# Recognizing a Leucine Patch and Its Polar Rim on a RecJ OB Domain-Containing Protein

A binder that covers exposed leucines must also accommodate the charges and backbone groups around them, which lose access to water as the surfaces meet. This was the problem posed by a site on the RecJ OB domain-containing protein of Bacteriovorax sp. DB6_IX, whose sequence below may represent a single domain.

Target: MPKENLAQFKENMNHMLSEIPEIQRTVQHLYDLEITPEEITPSLLKSLDLLEPFGMGNEKPKFKLKGGFLKSFDIMKDVHVRWNFSSRENPKLNLKGISFNYVGKWGHMSPSEIFERQKISGEELNVYFTLSLNYFNGNKYIQLMVDRLDFN

Starting design, an 87-residue helical minibinder: EDEIEEIIEKFKKKFRRAMRRAYRQFLEKPGSGSEEVWEEFIKGIIKLFKGLDPQVSRLLKKILMKRFKQNRKSFVKTFKRYYKKNQ

A model of the two together, with the target as the first chain:
Amino acid sequence: MPKENLAQFKENMNHMLSEIPEIQRTVQHLYDLEITPEEITPSLLKSLDLLEPFGMGNEKPKFKLKGGFLKSFDIMKDVHVRWNFSSRENPKLNLKGISFNYVGKWGHMSPSEIFERQKISGEELNVYFTLSLNYFNGNKYIQLMVDRLDFN
Amino acid sequence: EDEIEEIIEKFKKKFRRAMRRAYRQFLEKPGSGSEEVWEEFIKGIIKLFKGLDPQVSRLLKKILMKRFKQNRKSFVKTFKRYYKKNQ
């Protein structure tokens, strides 16, 4: 590679990238933006309606959890998983998630494998999800609708 | 809780008002559909987010700007359809 062209190429690329909002550059089909456990609040959920109208070109947001970890999990009806996530900075937080038809799905790590790998290695778990408000036993709660979990 | 719903109603009202203005500019006047006009419209919406918690405001701004820049035609069509329907 000609050395004299490398510096100009890098300069041009950096300039182009600086004009793109940071959340738009990579992995956008998996998620729109990263979000911490502490940022997931009832205020946020209610404020997401401010992005209406939803439709083509303006769909509901997809998130990637940052700074979280899997605290526990529960398998329902042999195929569904209830996840309990928390924050590494505030381990007393509990974030409830759910994945339907997760167990035994080809290409997915089992919940136990995820839990043990995280525990042993300390690797940060990637969690891809949308947000919903759900009802259980007459109570409202925030629920993470989890599409995918992986490690880097 | 009542404060968040009030903010939502204010946002929808101001957004509807701004969209009606943009609708008149785009559909009733030749050449008024420029990206600059829509960018000012989006900036106006973003100003409404400033009444929210700063972290929430920042997140909503990032999403809205991303959607406008990545899928401008579809984004605009969705907003136009909504405001035409709600006149």

All structures were modelled, and every verdict on binding came from a calculation rather than an experiment.

At the outset, the binder's Phe11, Leu59, Leu60 and Ile63 covered a target patch that included Leu33, Leu44, Leu50 and Leu51. The binder's helix 4 lay along the target loop from Pro53 to Asn58. Each variant carried mutations in the binder and was compared with the template, the best design up to that point.

## The leucine patch and the Pro53 loop

Glu1→Asp with Phe49→His was predicted to weaken binding severely. Glu1 had formed a salt bridge with target Lys46, while Phe49, in helix 2, only grazed target Leu50 and Leu51. The variant could not be placed reliably on the target. A shorter acid or a more polar ring might have been responsible, but the two were not separated.

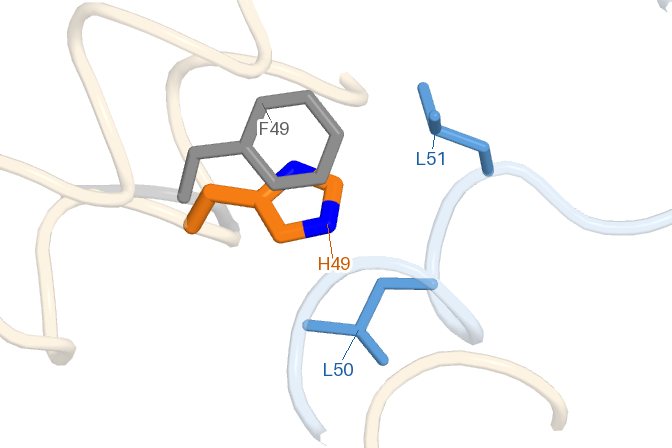
Phe49→His near target Leu50 and Leu51, with the old side chain in gray, the new one in orange and target residues in blue. Here and below, any dashes link polar atoms that lie close in one sampled model; the description keeps to bonds found in a majority of the models.

Arg67→Asn with Thr78→Tyr also underperformed badly in silico. Arg67, in helix 3, had paired with target Asp32 and hydrogen-bonded to Asn58 and the Glu59 backbone. Thr78, in helix 4, had rested against target Pro53 and Gly55 and bonded to the Met56 backbone. No dependable binding geometry emerged, and either the shortened reach at 67 or the added bulk at 78 could have been the cause.

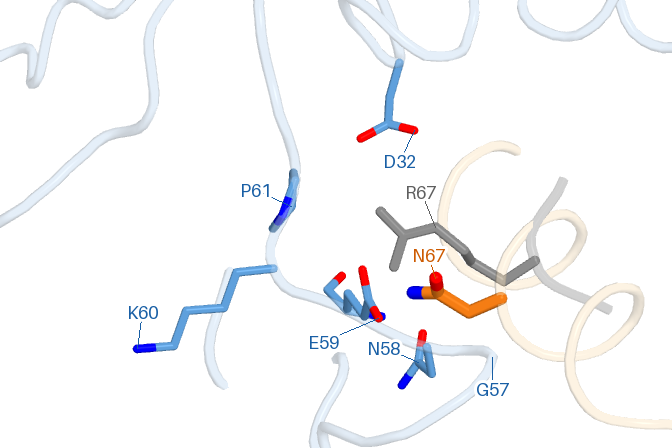
Arg67→Asn overlaid on the template's pose, near target Asp32, Asn58 and Glu59.

Computed binding fell steeply with Leu52→Val and Thr78→Ser, again leaving the complex uncertain. Leu52, in a binder loop, had touched target Leu50. Serine kept a hydroxyl at 78 but lacked threonine's methyl group, so both mutations removed nonpolar surface, a plausible shared cost.

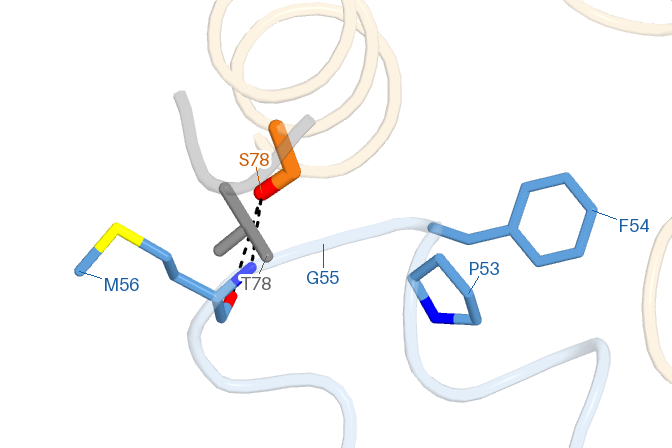
Thr78→Ser beside the target segment from Pro53 to Met56.

## The helix from Ser43 to Leu51

Ile8→Leu with Val56→Asn was predicted to improve binding. In helix 1, position 8 exchanged its contact with target Leu50 for one with Ser43 while staying against Lys46. In helix 3, Asn56 preserved valine's contact with target Leu44 and added a hydrogen bond to Ser43. Binder Leu52 gained target Ser47, and binder Leu60 lost target Leu48.

An amide suits a boundary where a hydroxyl adjoins a leucine, although neither mutation could be credited alone. Both entered the template.

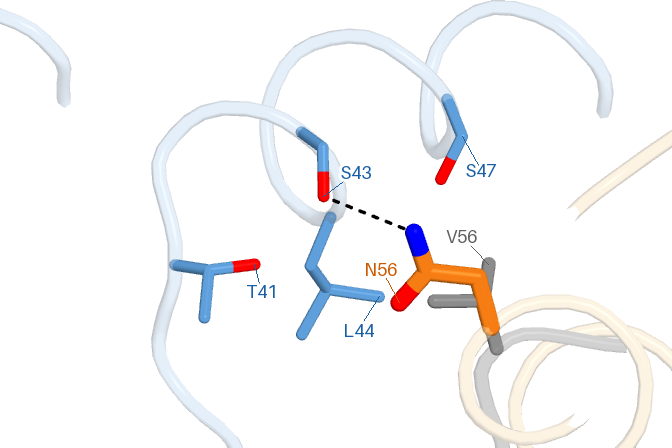
Val56→Asn among target Thr41, Ser43, Leu44 and Ser47.

Leu64→Tyr was computed to be unfavorable. The helix 3 tyrosine still met target Leu51, as leucine had, but binder Leu52 parted from target Ser47 and binder Leu59 from target Glu39. The larger ring may have displaced its neighbors.

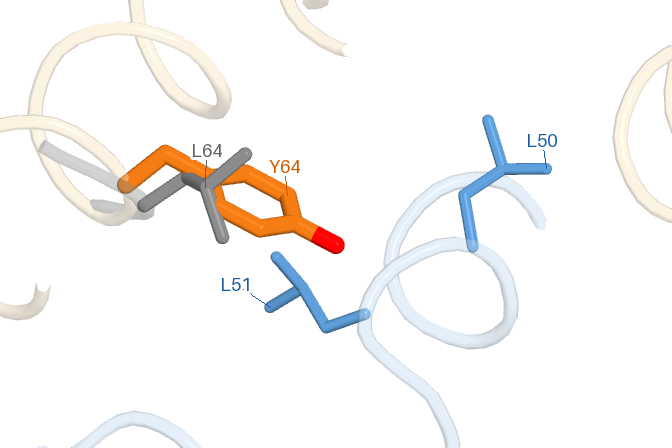
Leu64→Tyr near target Leu50 and Leu51, with the old binder overlaid on the new pose.

The pair Glu5→Leu and Tyr82→Val was predicted to impair binding. Glu5, in helix 1, had formed salt bridges with target Lys46 and Lys140, whereas leucine offered only nonpolar contact with Pro42 and Lys46. Binder Glu9 took up a bridge to Lys46, but binder Lys12 lost its bond to that residue's backbone and sat near its positive charge. In helix 4, Val82 still touched target Pro53. Poorer charge matching was a reasonable explanation, though the loss of the aromatic ring could also have mattered.

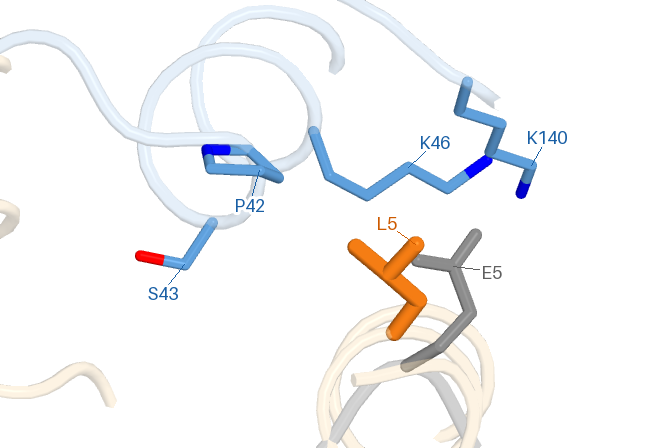
Glu5→Leu near target Pro42, Lys46 and Lys140, with the old binder overlaid on the new pose.

## Glu52, Pro53 and the Asp32 edge

Met19→Arg was predicted to strengthen binding. The helix 1 methionine had made no lasting contact with the target. Arginine lay against target Glu52, formed a salt bridge with it and hydrogen-bonded to its backbone. A long side chain tipped with positive charge and hydrogen-bond donors apparently suited this acidic rim, and Arg19 was carried forward.

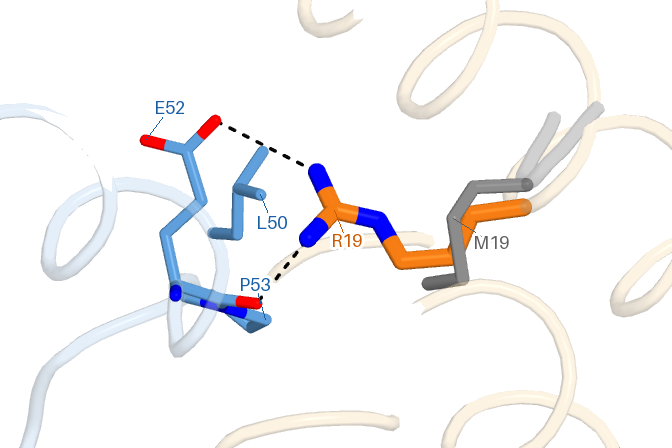
Met19→Arg beside target Leu50, Glu52 and Pro53.

Tyr82→Trp left computed binding essentially unchanged. Both side chains leaned on target Pro53. Aromatic faces stack well against proline, and the larger ring evidently added little, so the template kept tyrosine.

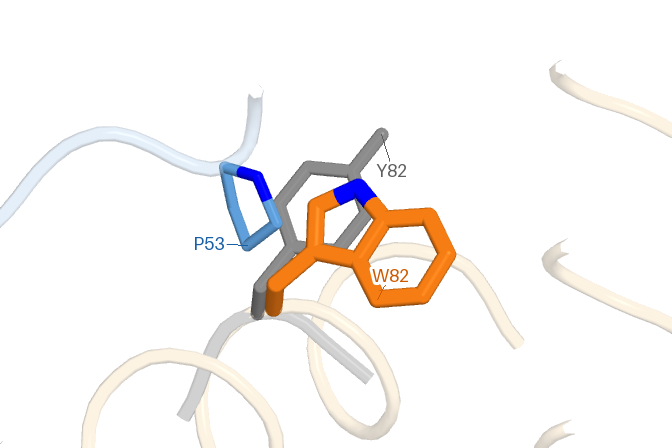
Tyr82→Trp against target Pro53.

With Arg67→His and Gln70→Glu, both in helix 3, the variant outperformed the template in silico. Histidine gave up arginine's salt bridge to target Asp32 and its bonds to the Glu59 and Lys60 backbone, instead nestling against Asp32 and Asn58 and hydrogen-bonding to both. Glu70 only brushed target His29, against which glutamine had rested.

Elsewhere, binder Arg16 switched its salt bridge from target Glu52 to Asp49, binder Phe75 gained target Gly57, and binder Lys66 lost its bonds to the target backbone at Tyr31 and Asp32. A compact polar ring may have fitted this edge better, but its effect was not isolated. Both mutations joined the template.

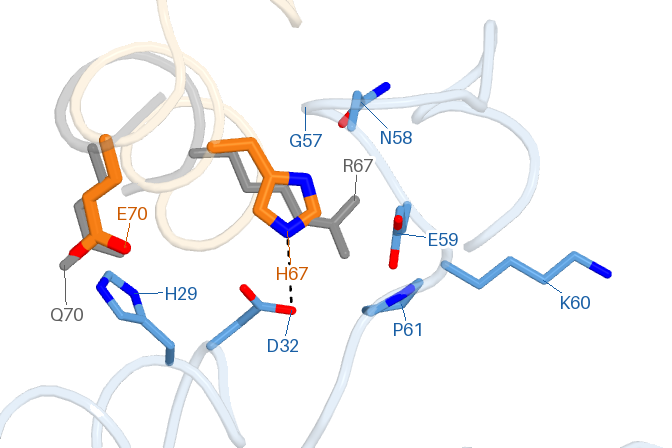
Arg67→His and Gln70→Glu near target His29, Asp32 and Asn58.

## The periphery and the rim around Leu50

Ile4→Glu with Lys47→Ala sent computed binding sharply down. Neither position, in helices 1 and 2 respectively, held a persistent target contact before or after, although Ile4 had touched target Lys46 in the starting design. Binder Phe49 and Asp53 gained contacts with target Leu50 and Ser47. However, binder Lys12 and Arg19 lost their bonds to the target backbone at Lys46 and Leu50, and Arg16 lost its bridge to target Asp49. The damage appeared indirect.

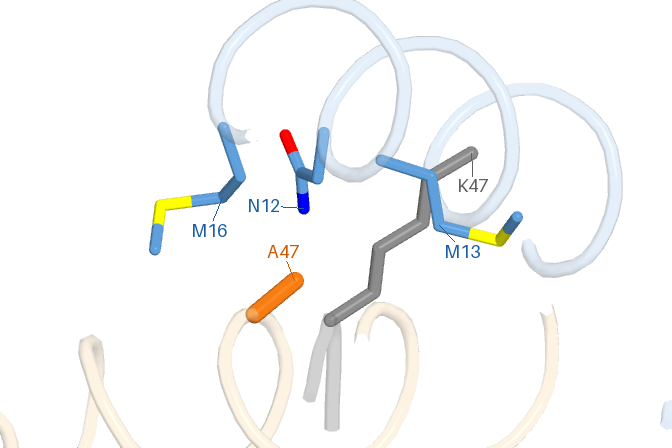
Lys47→Ala with target Asn12, Met13 and Met16, the old binder overlaid on the new pose.

Phe49→Met with Tyr82→His underperformed in silico. Methionine pressed more closely on target Leu50 and Leu51 than phenylalanine had, and histidine stayed on target Pro53. Binder Arg16 moved back from target Asp49 to Glu52, while binder Arg19 lost its bond to the target's Leu50 backbone. Closer packing at 49 thus did not ensure a better design, though the more polar ring at 82 might have shared the blame.

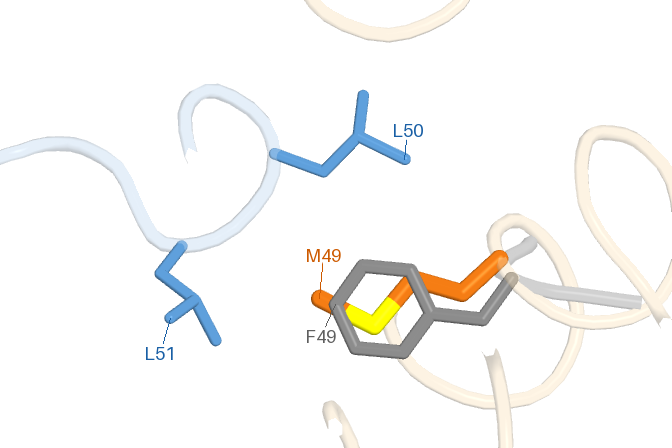
Phe49→Met beside target Leu50 and Leu51.

Phe49→Tyr with Ser74→Glu was computed to be strongly unfavorable. Tyrosine reached target Leu50 and hydrogen-bonded to its backbone, and Glu74, in helix 4, kept serine's contact with target Met56. Meanwhile, the binder's Lys12, Arg16 and Leu52 lost their respective links to the target's Lys46 backbone, Asp49 and Ser47. The new bond may have come at the expense of the surrounding fit.

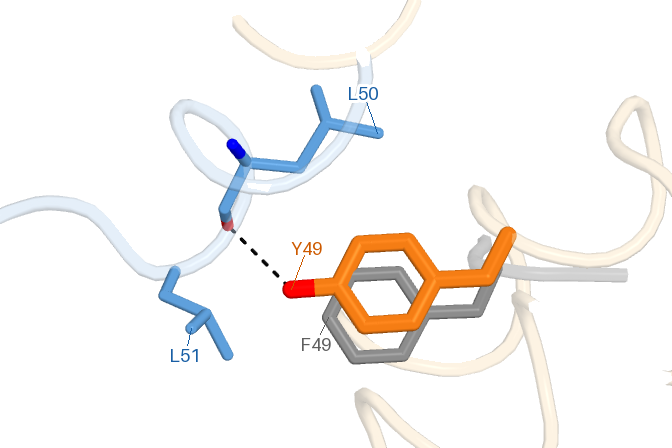
Phe49→Tyr next to target Leu50 and Leu51.

Ile4→Glu alone was predicted to impair binding greatly. Isoleucine had no stable target partner, yet the variant yielded no trustworthy arrangement of the complex. The contacts did not explain this, but it showed that a large loss did not require the earlier Lys47→Ala mutation.

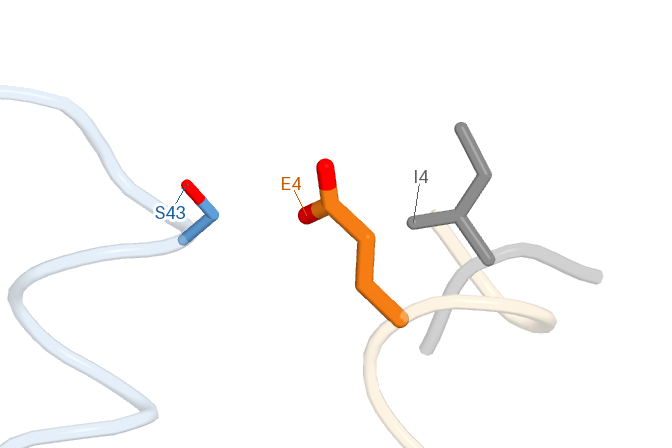
Ile4→Glu overlaid on the template's pose, near target Ser43.

A large drop in computed binding followed Arg16→His. The helix 1 arginine's salt bridge to target Asp49 gave way to a glancing contact with Glu52. Binder Arg19 also lost its bond to the target's Leu50 backbone, and binder Leu52 left target Ser47. Histidine, shorter and mostly neutral, probably lacked the reach and charge for this rim.

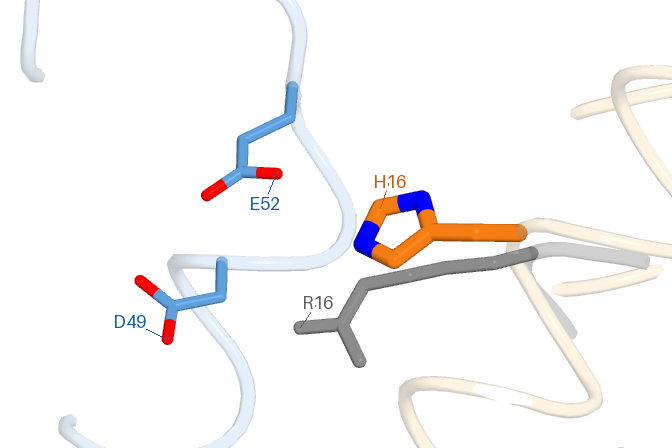
Arg16→His near target Asp49 and Glu52.

## Backbone groups at Leu50 and Met56

On its own, Phe49→Tyr was predicted to weaken binding drastically, and no reliable complex was obtained. One added hydroxyl was therefore sufficient, without Ser74→Glu. Since phenylalanine merely skimmed target Leu50 and Leu51, and variants bearing histidine or methionine had also fared worse, it may have served mainly to support the binder's own packing.

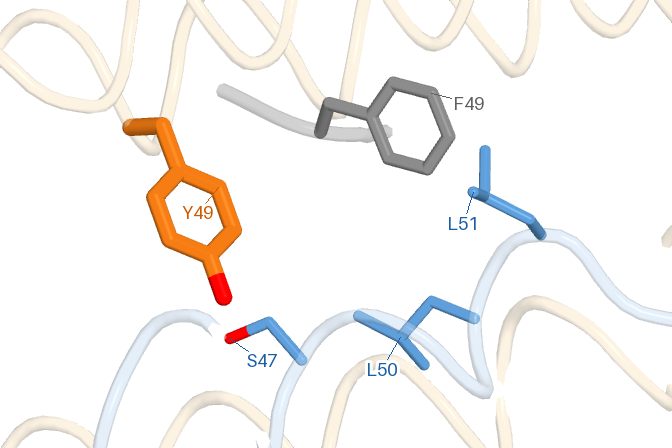
Phe49→Tyr overlaid on the template's pose, near target Ser47, Leu50 and Leu51.

Thr78→Val underperformed by a wide margin in silico, with its placement on the target unresolved. Valine resembles threonine in shape but has no hydroxyl, which suggested that the hydrogen bond to the target's Met56 backbone mattered. The serine and tyrosine variants, though each carried another mutation, were consistent with a need for threonine's shape as well.

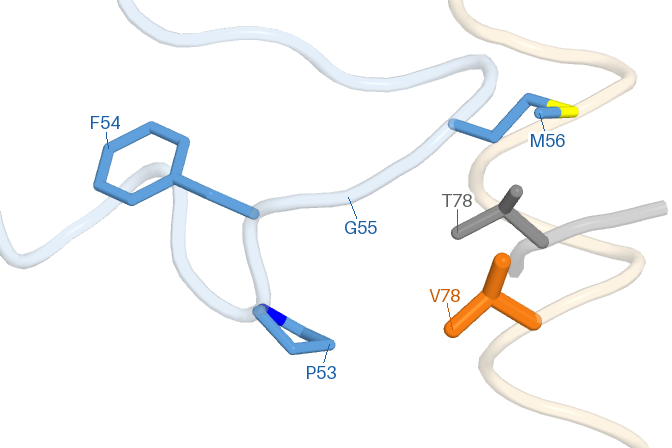
Thr78→Val beside target Pro53, Gly55 and Met56.

## The assembled interface

The best design overall combined Ile8→Leu, Met19→Arg, Val56→Asn, Arg67→His and Gln70→Glu. It far outperformed the starting design in silico, and its interface was predicted with confidence.

Final design: EDEIEEILEKFKKKFRRARRRAYRQFLEKPGSGSEEVWEEFIKGIIKLFKGLDPQNSRLLKKILMKHFKENRKSFVKTFKRYYKKNQ

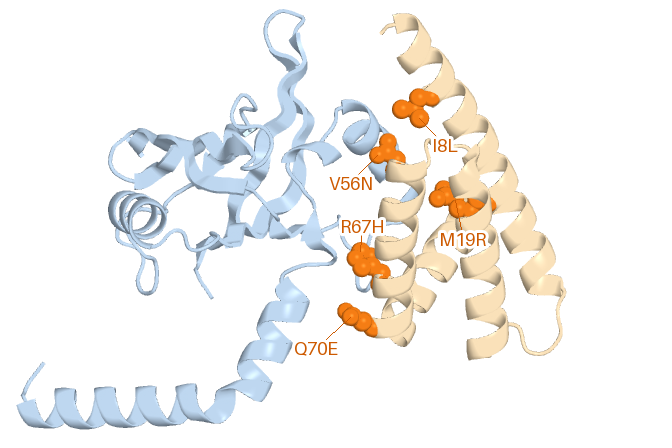
The final complex, with the target in pale blue, the binder in pale orange and side chains that differ from the start as orange spheres.

The predictions favored a nonpolar center, with binder Phe11, Phe15, Leu52, Leu59, Leu60, Ile63 and Leu64 covering the target's leucines, although most of these positions were never varied. Around it they favored matched charges: long basic side chains at binder positions 12, 16 and 19 along the target's Asp49–Glu52 rim, and an acid at 5 facing target Lys46 and Lys140.

Compact polar side chains suited the edges, with Asn56 at target Ser43 and His67 between target Asp32 and Asn58, though each arrived with a companion mutation. At the target's Pro53 loop, the predictions favored threonine at binder position 78 and a large aromatic, tyrosine or tryptophan, at 82.

They disfavored histidine at 16, tyrosine at 64 and valine at 78. They also argued against glutamate in place of Ile4 and tyrosine in place of Phe49, positions that mattered despite having little or no contact with the target.